# Shaping a minibinder against a cytoplasmic protein from Bacillales

The surface covered by the binder comprised the target's N-terminal helix, an exposed β-strand beside it and a nearby loop. The target was a cytoplasmic protein from Bacillales, possibly a single domain of it.

Target sequence: MEQQMDQLYPAIAEHVLDMIPEDEWYEIYLYAEILDGSREVYFYFNTSENEDFIYSHDIPEEYNVSEKIYDDLLLELQEKFNELRKIFIENGQEPWTNLTLILRYPGKIKIHYDYEDVINSSISSTERQMIFEYQFLGLLPQNERNRKFVQDYVNSKNK

Starting binder, 63 residues: MLKPFFKFPNEDGTLNFELYREPLTEEQIEEKKKDPDVVDAYELDNIQVFKYKDGKIKYYLNR

The binder's first strand paired with the target's strand, while its other strands lay over the helix. Each candidate was made from the incumbent, the best design so far, and compared with it. All structures and binding effects were computed, and none was tested experimentally.

## 1. T14S

Binder T14, in the loop before the first strand, only grazed target I111 and H112. T14S was flagged as probably tighter than the incumbent and was carried forward. Serine packed against target K110 and H112, and binder D12 gained a salt bridge to K110. Removing the methyl group may have let the loop settle closer.

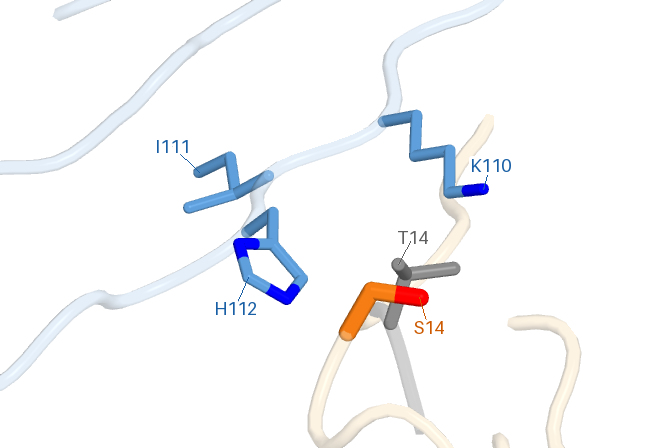
T14S beside target K110, I111 and H112, with the old side chain gray, the new one orange and target residues blue. Here and below, any dashes link polar atoms that lie close in one sampled model; a bond that most other predictions lack is treated as absent in the text.

## 2. P4A and K51I

Binder P4 rested on target Q93, and binder K51 formed salt bridges with target E2 and D6. Scored against the incumbent, the variant was judged a poorer binder. Neither new residue held a steady contact. Isoleucine cannot pair with acids, a plausible cost, although P4A may have contributed.

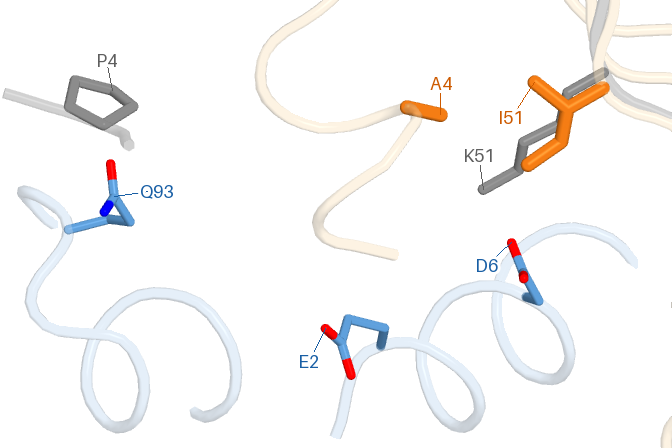
K51I and P4A with target E2, D6 and Q93.

## 3. D45A

Binder D45, in a loop between strands, hydrogen-bonded to Q7 of the target helix. The D45A variant showed much poorer predicted binding and could not be placed reliably. One lost bond hardly explains so much, so aspartate may also have shaped its loop.

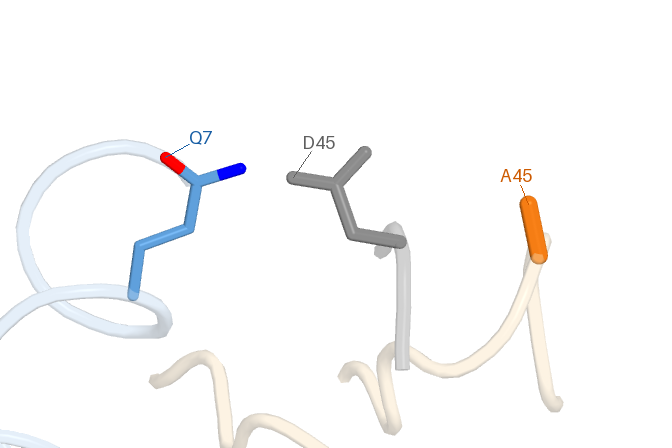
D45A laid onto the earlier pose, near target Q7.

## 4. M1W and L19R

Binder M1 touched target E94, while binder L19, in the first strand, lay on target P10 and paired its backbone with G107. The sequence containing both replacements was predicted to bind far more loosely, with no dependable docking position. A long, charged arginine may have suited the nonpolar proline surface poorly, but the tryptophan's effect could not be separated.

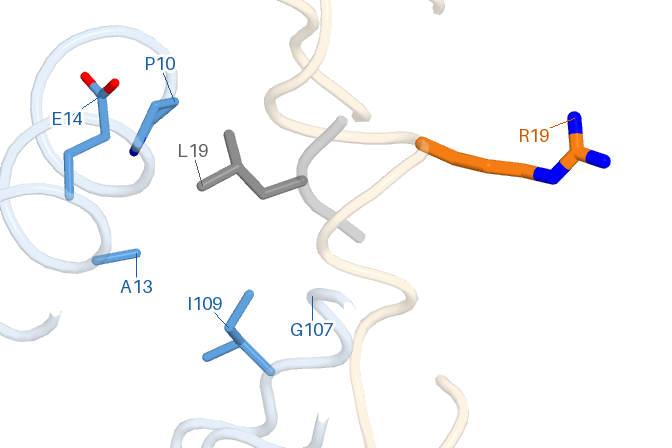
L19R laid onto the earlier pose, among target P10, A13, E14, G107 and I109.

## 5. F17G

Binder F17, midway along the first strand, packed against target Y9, I109 and I111 and made a backbone hydrogen bond with I109. F17G was flagged as probably far looser, and its placement was uncertain. Glycine presumably left this hydrophobic patch unfilled and made the pairing strand too flexible.

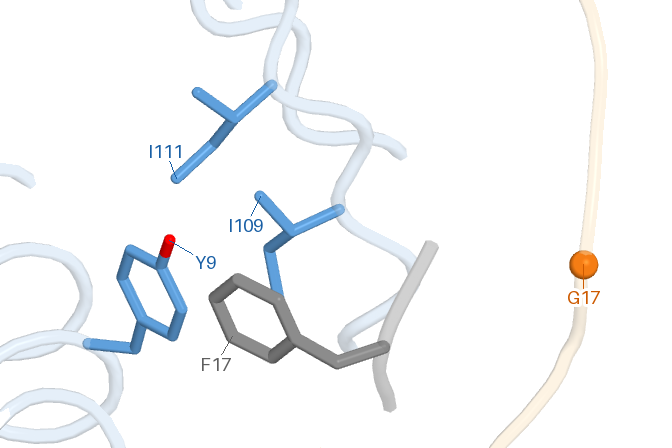
F17G laid onto the earlier pose, facing target Y9, I109 and I111.

## 6. F6L and F8Y

In the binder's N-terminal loop, F6 touched target M1 and E2, and F8 touched target F88 and Y113. The variant's computed binding was judged worse than the incumbent's. Leucine moved onto target M5, F88 and Y113, while tyrosine only brushed Y113 and Y115. The added hydroxyl may have disfavored that aromatic patch, or leucine may have displaced the ring.

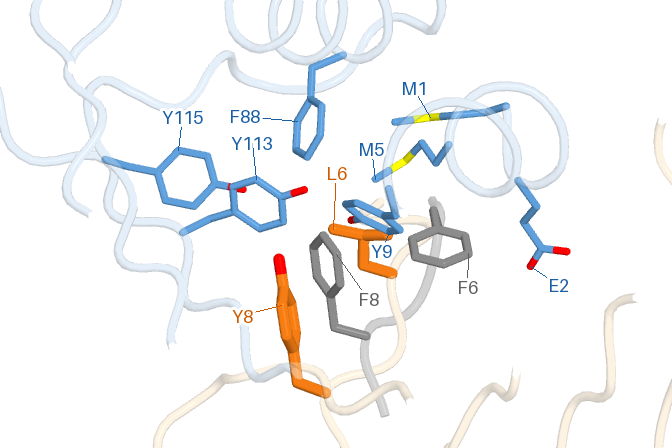
F6L and F8Y near target M1, E2, M5, F88, Y113 and Y115.

## 7. P4E and R63L

Binder P4 lay against target Q93, and the terminal R63 formed a salt bridge with target E14. This variant showed much poorer modelled binding. Glutamate made only glancing contact with target E2, and leucine found no lasting partner. Both replacements made the binder more negative, which probably suited the acidic helix badly.

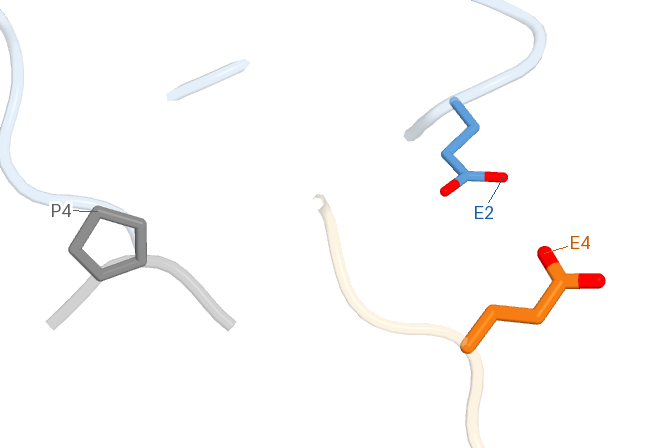
P4E near target E2, with the old binder laid onto the new pose.

## 8. L19K and L44Q

Binder L19 covered target P10 and paired with G107, while binder L44, in the second strand, packed along target Q3, D6 and Q7. The sequence containing both replacements was expected to bind far more loosely, and no trustworthy complex emerged. Two nonpolar contacts with the helix had been exchanged for polar side chains, and either could have been responsible.

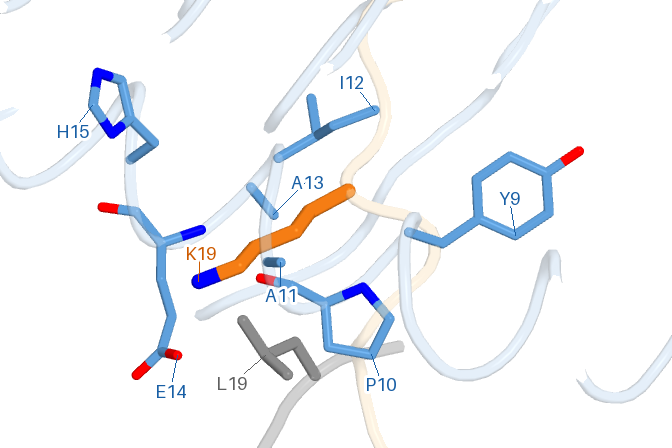
L19K laid onto the earlier pose, beside target helix residues Y9 through H15.

## 9. N16Y and Y42A

Binder N16, in the first strand, touched target K110. Binder Y42, in the second, lay on target Q3 and hydrogen-bonded to D6. The pair was flagged as probably far looser, with no reliable binding geometry. Alanine could not supply the hydrogen bond, and tyrosine may have crowded the paired strands.

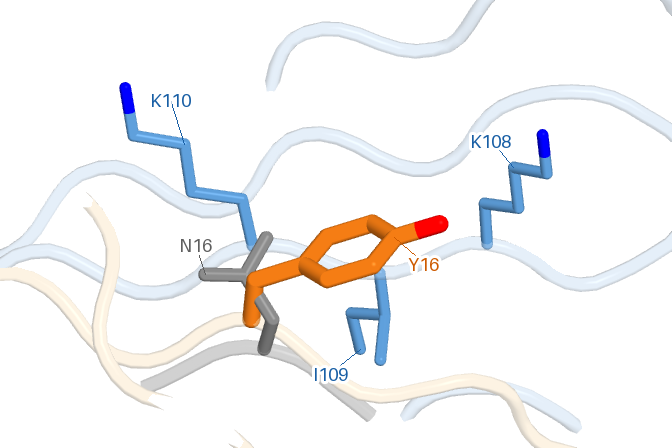
N16Y beside target K108, I109 and K110.

## 10. Y42K

Here binder Y42, with its contacts to target Q3 and D6, was replaced alone. Its predicted binding was judged worse than the incumbent's. Lysine formed a salt bridge with D6 but lost the packing on Q3. A flexible charge apparently did not make up for a ring that both covered the helix and donated a hydrogen bond.

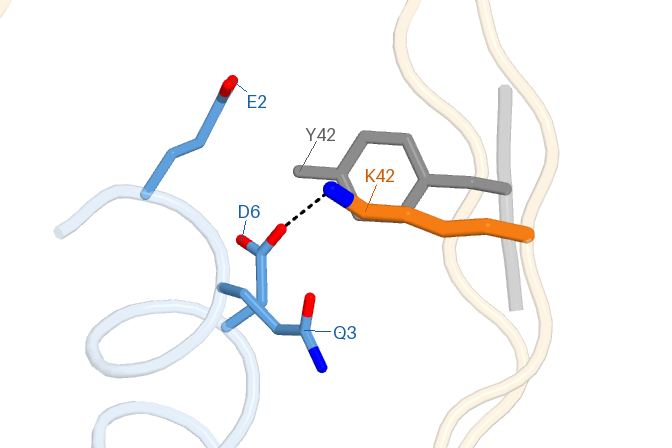
Y42K near target E2, Q3 and D6.

## 11. Y59F and L61F

In the binder's fourth strand, Y59 hydrogen-bonded to target D6 and packed on D6, Y9 and P10, while L61 touched target E14. The variant showed much poorer computed binding. F59 still reached D6 and P10 but lost the hydrogen bond and the Y9 contact, and F61 touched P10 and E14. Burying an aspartate without its donor is costly, a likely reason, though the bulk at 61 could also have mattered.

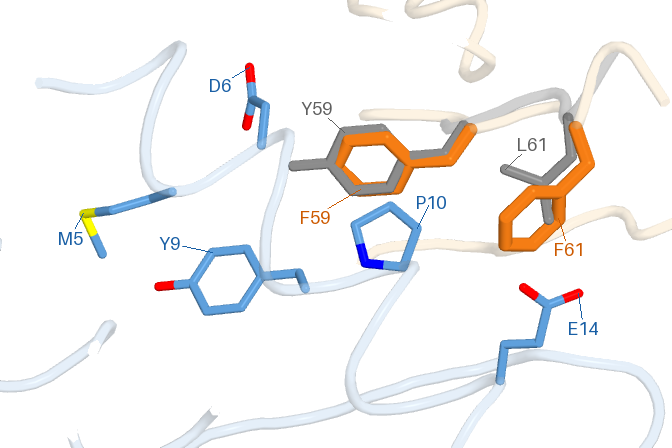
Y59F and L61F over target D6, Y9, P10 and E14.

## 12. R21W

Binder R21, just past the first strand, made only slight contact with target L17 in the incumbent. The sequence containing R21W was predicted to bind about equally well, and the incumbent stayed. Tryptophan packed against target E14 and L17 and hydrogen-bonded to the P106 backbone. These gains may have been offset by losing a positive charge near acids.

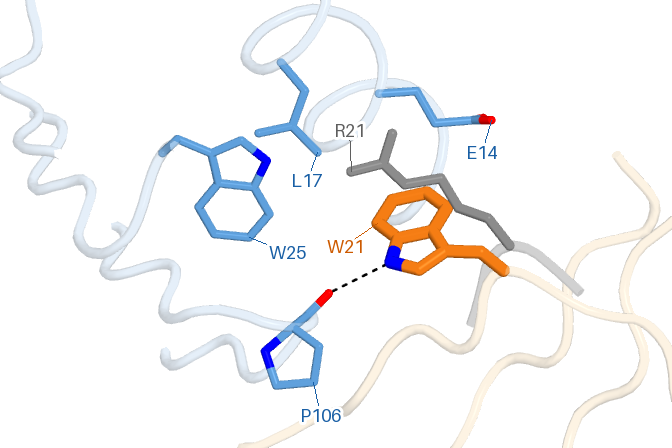
R21W among target E14, L17, W25 and P106.

## 13. F17W

Binder F17 filled the patch formed by target Y9, I109 and I111. F17W was flagged as probably far looser, and the binder could not be docked convincingly. The larger ring probably did not fit while the strands stayed paired. Together with glycine, this suggested both upper and lower size limits.

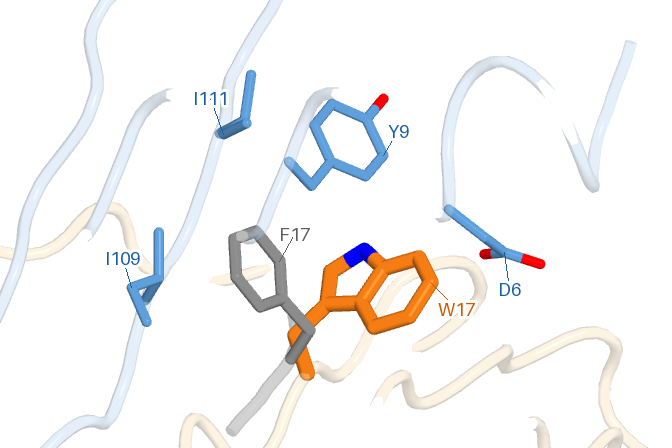
F17W laid onto the earlier pose, near target D6, Y9, I109 and I111.

## 14. F5K and N16D

Binder F5 made a backbone hydrogen bond to target Q93, and binder N16 rested against target K110. The variant's modelled binding was judged better, making it the incumbent. K5 scarcely met Q93, but D16 formed a salt bridge with K110 as binder D12 lost its own, and binder S14 gained a hydrogen bond to that lysine. Charge pairing directly across the strands was an attractive explanation, although F5K may have shared the credit.

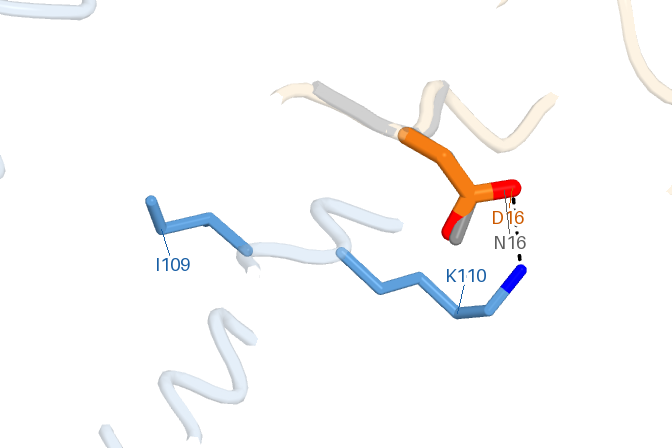
N16D beside target I109 and K110.

## 15. L2K and F17L

Binder L2 had no persistent contact, while F17 now packed on target Y9, A13 and I109. The variant showed essentially unchanged predicted binding and was not adopted. K2 skimmed target E94, and L17 kept Y9, I109 and the backbone pairing, though not A13. Leucine thus seemed large enough for this patch.

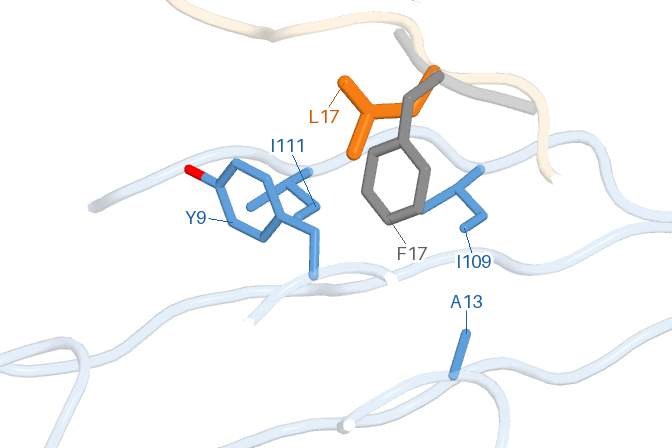
F17L facing target Y9, A13, I109 and I111.

## 16. K5F and S14T

Binder K5 lightly touched target Q93, and binder S14 packed on target K110 and H112 and hydrogen-bonded to K110. The sequence restoring both original residues was predicted to bind far more loosely. F5 remained marginal, while T14 kept only H112. This agreed with the earlier preference for serine and suggested that D16 alone was insufficient, but did not apportion the loss.

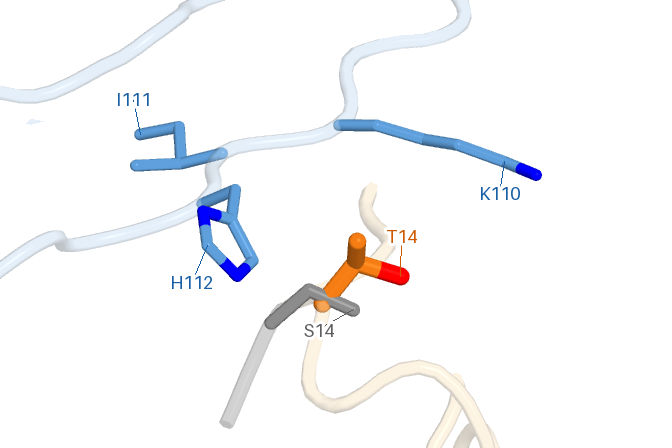
S14T beside target K110, I111 and H112.

## 17. G13P and K51R

Binder G13, in the loop before the first strand, just reached target Y113, and binder K51 bridged to target E2 and D6. The pair was flagged as probably looser. Arginine kept both salt bridges and proline touched target K110, but the binder shifted and its F6 left target M1, E2 and M5. Proline may have distorted the loop, though arginine's bulk could not be excluded.

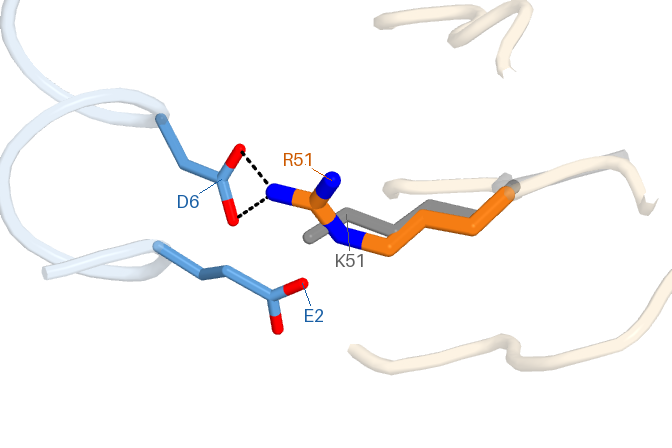
K51R facing target E2 and D6.

## 18. F8L and F17L

Binder F8 lay on target F88 and Y113, and binder F17 on target Y9, A13 and I109. The variant's computed binding was judged better, and it became the incumbent. L8 kept Y113, and L17 kept Y9, I109 and the strand pairing. Binder K3 gained contacts with target Q93 and E94, and binder P4 a backbone hydrogen bond with E94. Since F17L had seemed neutral alongside L2K, F8L may have helped the N-terminal loop resettle, but it was never tested alone.

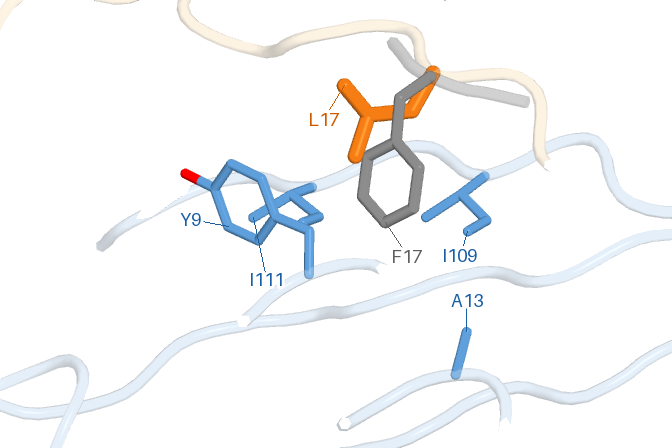
F17L against target Y9, A13, I109 and I111.

## 19. K51N

Binder K51, in the third strand, still paired with target E2 and D6. The K51N variant showed poorer predicted binding and was set aside. Asparagine made no stable contact, and several N-terminal contacts with target Q93 and E94 disappeared. Short and neutral, it presumably could not replace the salt bridges, in line with the earlier isoleucine.

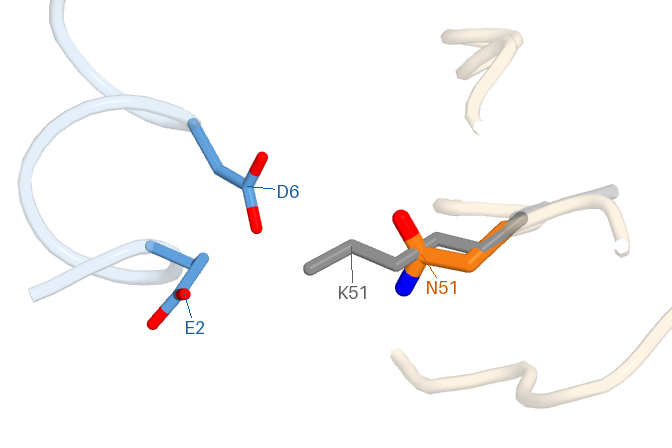
K51N near target E2 and D6.

## What the target wanted

The best design was candidate 18, carrying F5K, F8L, T14S, N16D and F17L. It was predicted to bind far better than the start, with a confidently modelled interface.

Final binder: MLKPKFKLPNEDGSLDLELYREPLTEEQIEEKKKDPDVVDAYELDNIQVFKYKDGKIKYYLNR

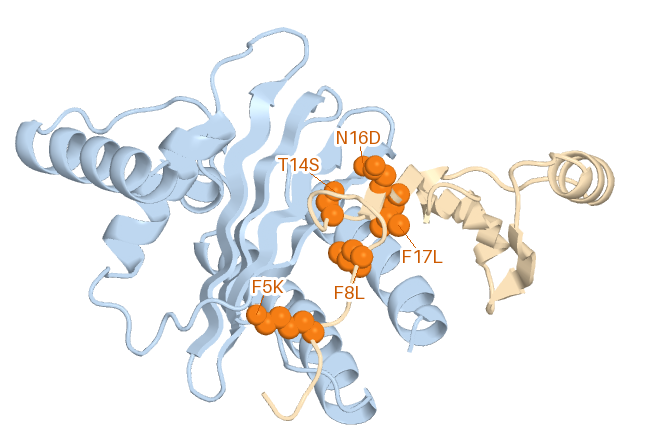
The final complex, with the target pale blue, the binder pale orange and side chains differing from the start as orange spheres.

Along the target's strand, the predictions favored backbone pairing through binder positions 15, 17 and 19. Position 17 needed a medium hydrophobic side chain, leucine or phenylalanine, against target Y9 and I109. Serine at 14 and, less certainly, aspartate at 16 suited target K110.

Along the helix, they favored surrounding target D6 with binder Y42, Y59 and K51, and keeping binder D45 opposite target Q7. Leucines at 19 and 44 supplied nonpolar cover. In the binder's N-terminal loop, K5, F6 and L8 belonged to the best combination, though none was isolated.

The clearest things to avoid were glycine or tryptophan at 17, alanine at 45, lysine at 42 and asparagine at 51. Paired replacements also cautioned against a positive charge at 19, proline at 13, removing the hydroxyl at 59 and making the binder more negative near the acidic helix.